# Reviewing a minibinder for a MarR family regulator

The site on this MarR family transcriptional regulator from Proteiniborus poses a mixed chemical problem. A binder has to cover a long, largely helical surface of aromatic and aliphatic side chains while accommodating the lysines, histidines and asparagines among them.

Target sequence: MKDEKLKELYPIFLEFVPLFHQKISSFFSNNDDNKYRCNKNQHKAIMVIGNMDKVTPTMLGKYLNLKKGSLTTLIDSLEKSNLLYRNMDLHDRRKTILKLTEEGKDYFHSKNKELENQLKSIFSVLEEEELNKFIDSFNNIVKTLKSV

The starting design is a 75-residue minibinder that meets the site with two helices: DDSSSSSSIQDFMEAMVLIMKLSALILREMKKEGGKEQAEKLFNMMKSDVDKMLDFFGPLPGGFSSDDLKKLYNQ

Here is the predicted structure of the unmutated complex.
Amino acid sequence: MKDEKLKELYPIFLEFVPLFHQKISSFFSNNDDNKYRCNKNQHKAIMVIGNMDKVTPTMLGKYLNLKKGSLTTLIDSLEKSNLLYRNMDLHDRRKTILKLTEEGKDYFHSKNKELENQLKSIFSVLEEEELNKFIDSFNNIVKTLKSV
Amino acid sequence: DDSSSSSSIQDFMEAMVLIMKLSALILREMKKEGGKEQAEKLFNMMKSDVDKMLDFFGPLPGGFSSDDLKKLYNQ
Repeated sequence: MKDEKLKELYPIFLEFVPLFHQKISSFFSNNDDNKYRCNKNQHKAIMVIGNMDKVTPTMLGKYLNLKKGSLTTLIDSLEKSNLLYRNMDLHDRRKTILKLTEEGKDYFHSKNKELENQLKSIFSVLEEEELNKFIDSFNNIVKTLKSV
Repeated sequence: DDSSSSSSIQDFMEAMVLIMKLSALILREMKKEGGKEQAEKLFNMMKSDVDKMLDFFGPLPGGFSSDDLKKLYNQ
């Protein structure tokens, strides 16, 4: 019966969830960088704008779970720090789109590079053959999940 | 490579979202089969990890949130 076959996943996930927490989750911790001195909400705003197209203040407020007043203060602080700017929508001048400055893009790319380096570091102890086997296994998991 | 880096990070995050969805469903089934305390402990650990991912990246692929994770676990 397929239900009993699926129970073979239970011991695997009993090990996987704690391992992910222990080994991988720390990659997503925001270790403050003195160069930009972004607080948690400033960091999240930059990452949202960097990862999405045509981010409006309303969209940003929803992602950050911030009310209008707190959101406006946050956007103003980031603009003052030269990390983002407001840009008018060409088709509706009342709409505002938030964009990263070059400094904001540098922050965004720096954080993505930190993640890449942490991933490279944790897997640097694997021989190339072992790394290839890991990649193949992971690809099979993703492929299977997309097919169901 | 900066352009490759951004695309590769999005692909990585998409895979992570799929894995987190699967994990929530497996933990839900474990809860139903008498492993409730252990499943809850592991689910809370996993939700903390999803919250960290959201804090680091902002939006996850498909708009996946820790509320979505909780819904899957409690179905």

All structures and binding effects described here are model predictions, and experiments might show something different. Each variant is made from the current lead and compared with it.

## M30K, L42G and F56Q

Together, these changes are predicted to make binding much worse. Binder K30 loses methionine's contact with target Y10, and G42 gives up leucine's packing against target L14, V17 and P18. Binder Q56 only grazes the region where phenylalanine meets target F28, H43, K111 and L115. Lost hydrophobic coverage is a likely cause, though no single change can be blamed.

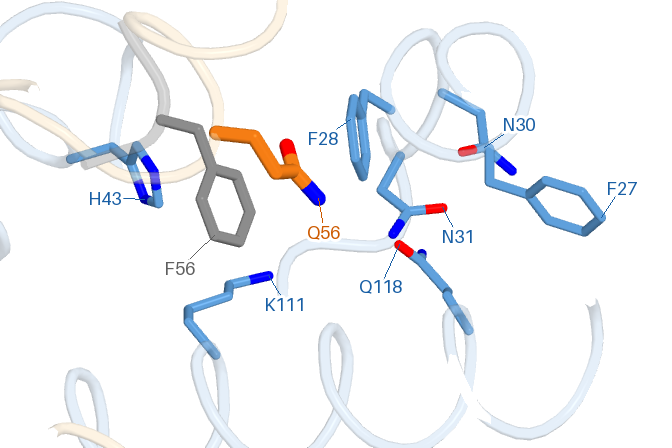
F56Q, with the old side chain in gray, the new one in orange, and target residues including F28, H43 and K111 in blue. Dashes in these pictures mark polar contacts in a single prediction; a bond that most other predictions lack is treated as absent in the text.

## M45Y

M45Y is computed to be unfavorable. The methionine on the binder's second helix lies across target V17, P18 and H21, whereas tyrosine keeps only H21. A flexible chain probably follows this surface better than a rigid ring.

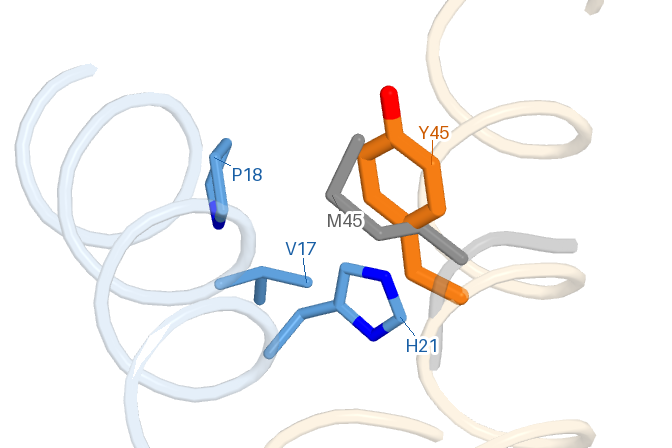
M45Y beside target V17, P18 and H21.

## I26V

Predicted binding is about the same with I26V, and the change is not kept. On the binder's first helix, valine reaches target L9, Y10 and F13 just as isoleucine does, so the extra carbon appears dispensable.

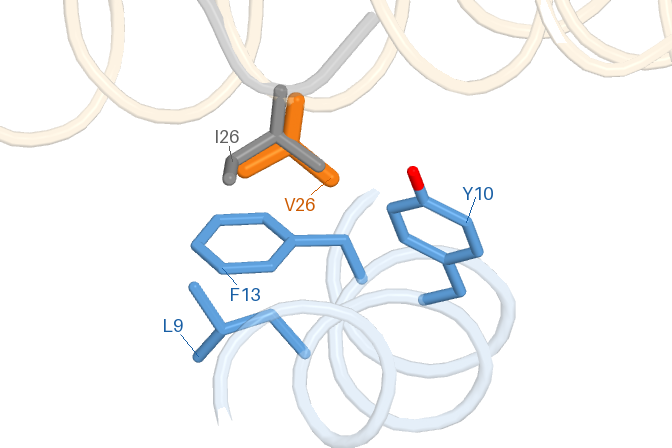
I26V with target L9, Y10 and F13.

## L42F

The L42F variant is predicted to bind worse. Both side chains meet target L14, V17 and P18, but with phenylalanine present, binder Q38 loses target L14 and binder M45 loses target V17. The larger ring may hold its neighbors away from the surface.

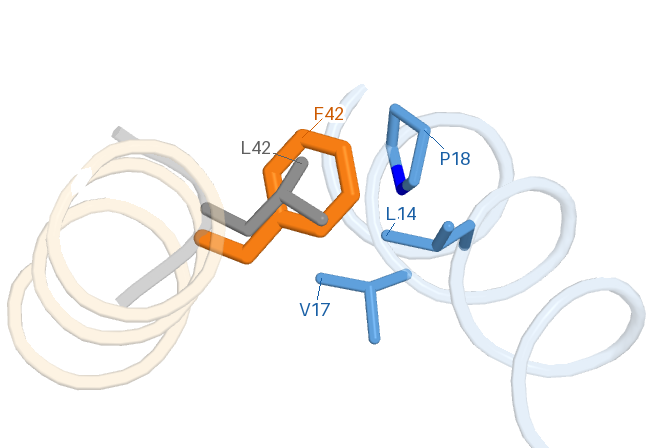
L42F facing target L14, V17 and P18.

## I26L

I26L is predicted to be harmful. Leucine retains target L9, Y10 and F13, although binder E33 no longer rests against that tyrosine. Since valine is tolerated, this position may prefer branching next to the backbone, which isoleucine and valine share.

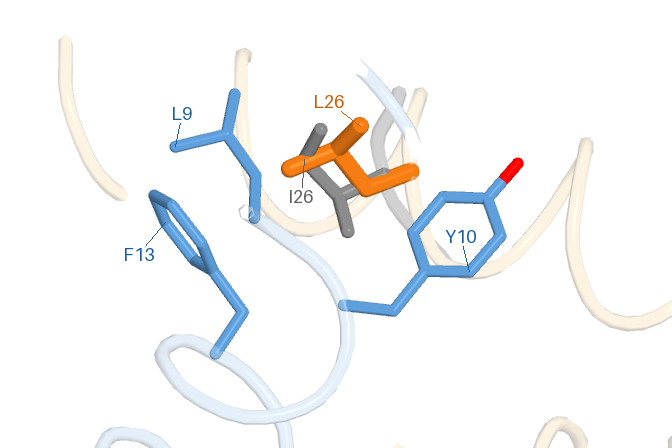
I26L alongside target L9, Y10 and F13.

## M53Y

With M53Y, the design is predicted to bind worse. Methionine on the second helix touches target F28, and tyrosine adds target F20 and S25. However, binder D49 loses its packing with target F20, as does binder M16 with target F138. The ring may gain its contacts at the expense of the surrounding fit.

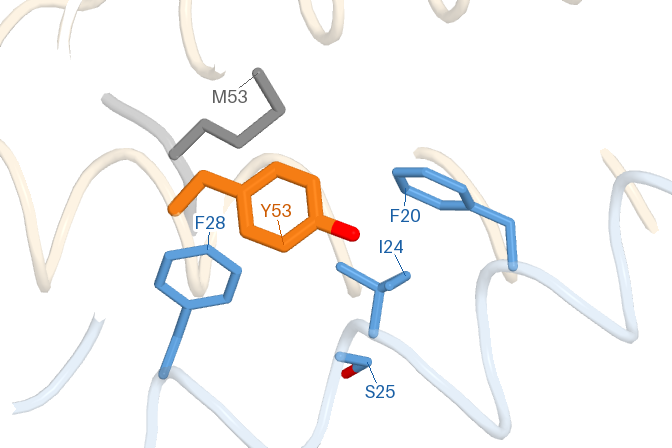
M53Y among target F20, I24, S25 and F28.

## E14L, K52R and F56M

This combination is computed to be unfavorable. Binder positions 14 and 52 have at most glancing contact before and after. Binder M56 keeps the backbone hydrogen bond to target H43 and the packing with L115, but loses phenylalanine's packing against F28, H43 and K111. The missing ring is a plausible cause, though it is not tested alone.

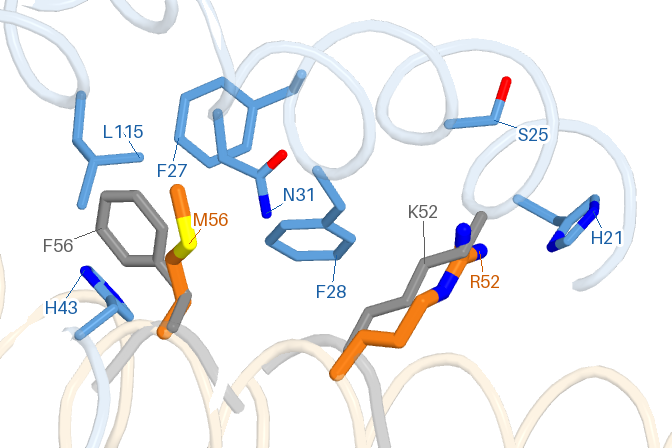
F56M and K52R near target H21, S25, F28, H43 and L115.

## E14S

E14S is predicted to be harmless, with no gain to carry forward. Glutamate on the first helix only brushes target K146, and serine has no lasting contact, consistent with a peripheral position.

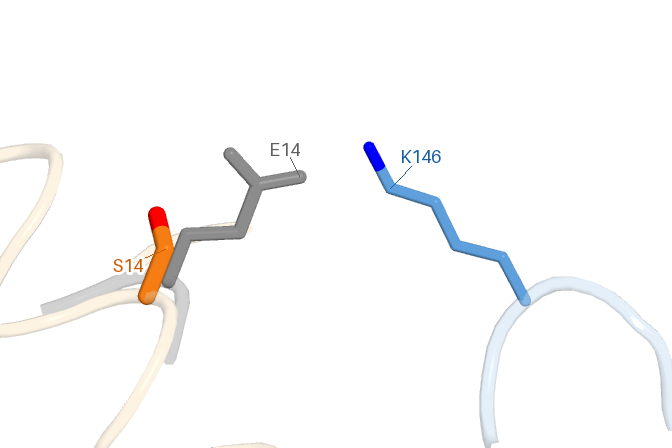
E14S and target K146.

## D1N

D1N leaves predicted binding essentially unchanged, so the current lead stays. The aspartate at the binder's N-terminus has no stable partner, and asparagine merely skims target G50 and F108. This charge seems to matter little.

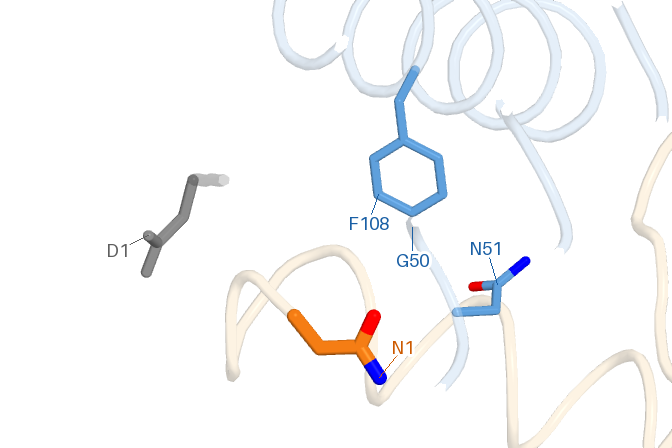
D1N near target G50, N51 and F108, with the old binder laid onto the new pose.

## M53L

The model predicts worse binding for M53L. Leucine still meets target F28, while more distant contacts lapse, including binder M30 with target Y10 and binder M45 with target V17. The local contacts do not explain the result, but with tyrosine also unfavorable, methionine's unbranched flexibility may matter.

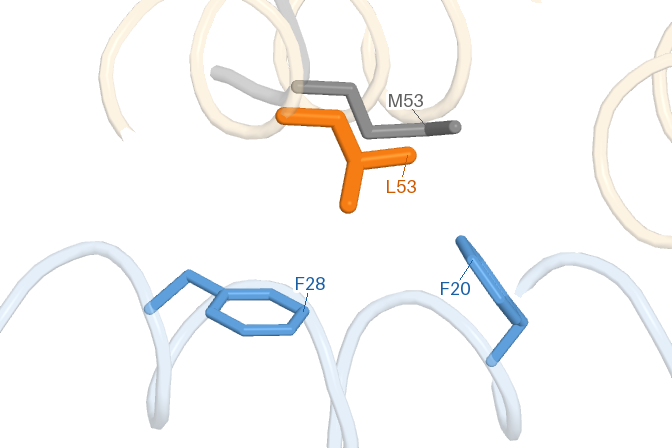
M53L next to target F20 and F28.

## I9V

I9V is computed to be neutral and is not adopted. Near the start of the first helix, isoleucine lies against target N112 and L115, while valine meets target E116 instead. This end of the interface apparently accepts either arrangement.

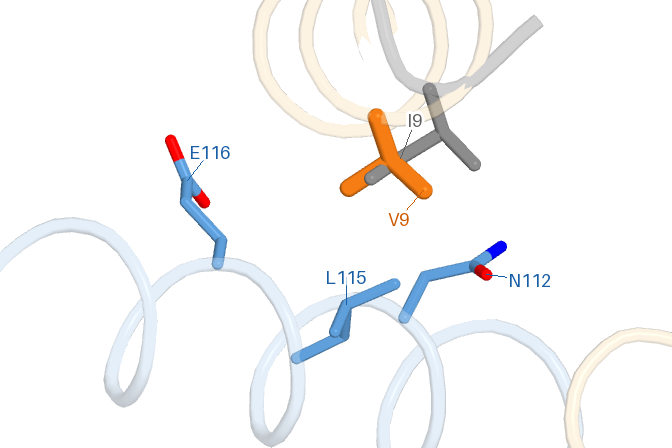
I9V with target N112, L115 and E116.

## Q10M

The Q10M variant is predicted to bind about as well as the current lead, which it does not replace. Glutamine's hydrogen bond to target N51 disappears, and methionine finds no steady partner. That bond may be worth little, since water can satisfy exposed amides.

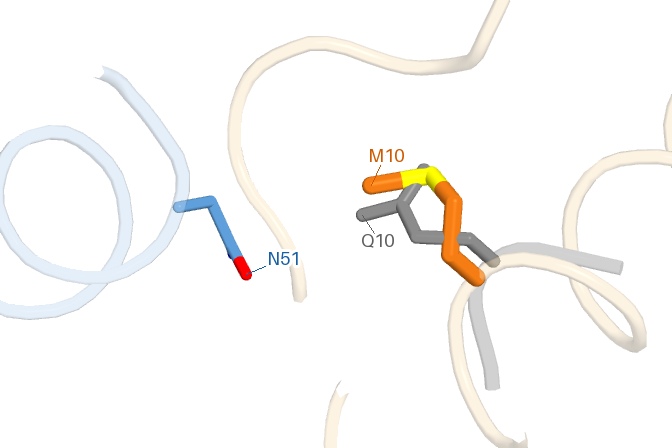
Q10M and target N51.

## P59V

P59V is predicted to be helpful, and this variant becomes the current lead. In the loop after the second helix, proline contacts target V48, N51, M52 and Y63. Valine keeps the hydrophobic partners and drops N51. No added contact explains the gain, but removing proline's backbone constraint may let the loop settle more comfortably.

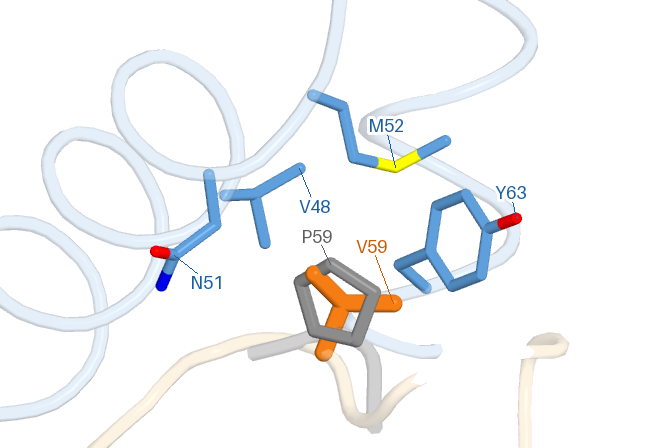
P59V against target V48, N51, M52 and Y63.

## M13Q, L54I and G58N

These changes are computed to be strongly unfavorable. Binder positions 13 and 54 lose only marginal contacts. Where glycine scarcely reaches the target, binder N58 hydrogen-bonds to target H43 and presses against K44 and M47. Meanwhile, binder D55 and F56 lose their backbone hydrogen bonds to that histidine. The asparagine may displace a better arrangement, though its effect is not isolated.

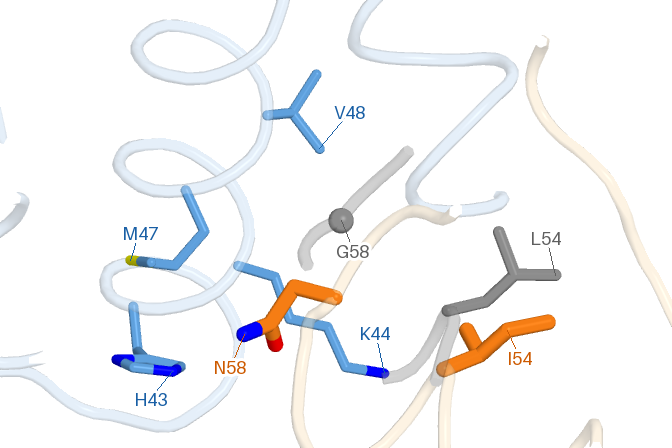
G58N and L54I with target H43, K44, M47 and V48.

## S23T, F57Y and G58K

This variant is predicted to bind far worse. Binder T23 keeps serine's contact with target F13. Binder Y57 touches target N51 and L115 but loses F28 and the backbone hydrogen bond to N51. Binder K58 gains contacts with target V48, Y63 and L64, yet brings its positive charge close to target K44. Repulsion or the loss of glycine's backbone freedom could contribute, as could the accompanying changes.

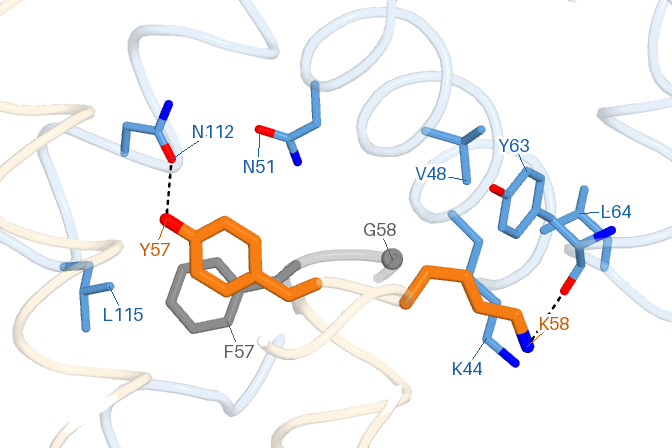
F57Y and G58K near target K44, V48, N51, Y63 and L115.

## F57N

F57N is computed to be favorable and joins P59V in the current lead. At the end of the second helix, asparagine gives up phenylalanine's packing with target F28 and L115. It keeps the backbone hydrogen bond to target N51 and adds a side-chain bond to it. Elsewhere, binder M13 meets target F28, and binder S5 and S6 reach target K113 and F108, respectively. Removing the ring may let the first helix sit closer.

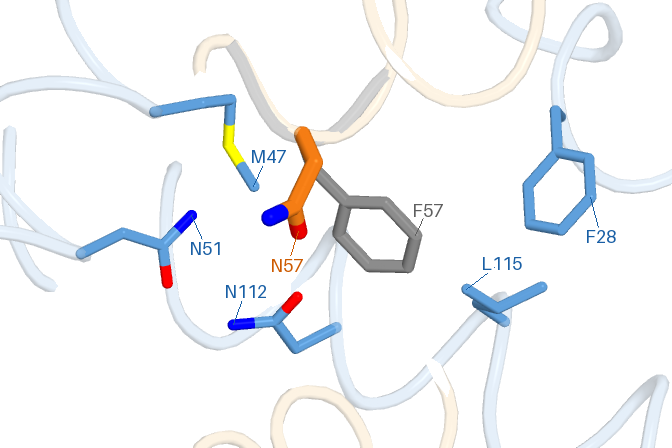
F57N among target F28, M47, N51 and L115.

## S3T, S6D and L42A

The design is predicted to bind better with these changes, and all are kept. Binder position 3 goes from no steady contact to grazing target H109. Binder D6 retains serine's contact with target F108, packs against H109, and hydrogen-bonds to H109 and N112. Binder A42 keeps target V17 but loses L14 and P18. The new polar contacts plausibly drive the gain, but whether alanine helps or is merely tolerated remains unresolved.

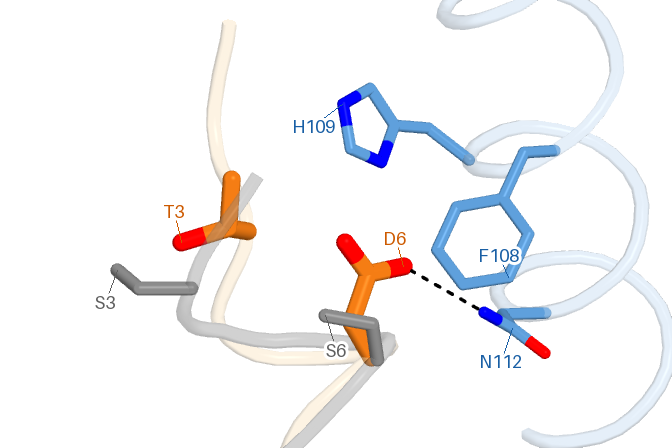
S6D and S3T beside target F108, H109 and N112.

## Final design: S3T, S6D, L42A, F57N and P59V

The last variant is the best overall, with this sequence: DDTSSDSSIQDFMEAMVLIMKLSALILREMKKEGGKEQAEKAFNMMKSDVDKMLDFNGVLPGGFSSDDLKKLYNQ

It is predicted to bind far better than the starting design, and its interface is modelled with confidence. In this final model, binder N57 holds target N51 through the backbone bond alone, so its side-chain bond is less certain.

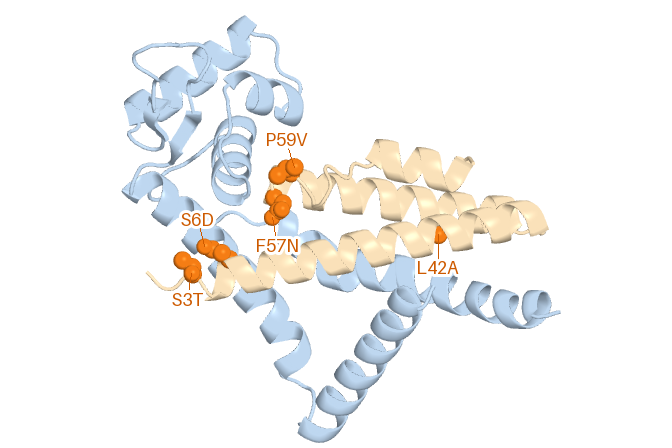
The whole final complex, with the target in pale blue, the binder in pale orange, and side chains that differ from the start as orange spheres.

## What this target wants from a binder

The predictions favor a hydrophobic core with polar contacts around it. Binder F12, M16, I19, M20 and I26 cover target F13, F16, F20, F28 and F138, although of these binder positions only 26 is varied. There, isoleucine or valine is preferred to leucine. On the second helix, methionine is favored at 45 and 53. Phenylalanine at 56 and glycine at 58 look worth keeping, on evidence from combined changes only.

Around that core, the predictions favor binder N57 beside target N51, binder V59 against target M52 and Y63, and probably binder D6 near target H109 and N112. The salt bridges from binder E33 to target K7, and from binder D55 to target K40 and K44, are present at both start and finish but are not tested directly.

The results argue against aromatic rings at binder positions 42, 45 and 53 and, more tentatively, against a positive charge near target K44 or disturbing the backbone bonds to target H43. Extra contacts at one residue do not ensure better predicted binding, so each change should also be judged by what its neighbors lose.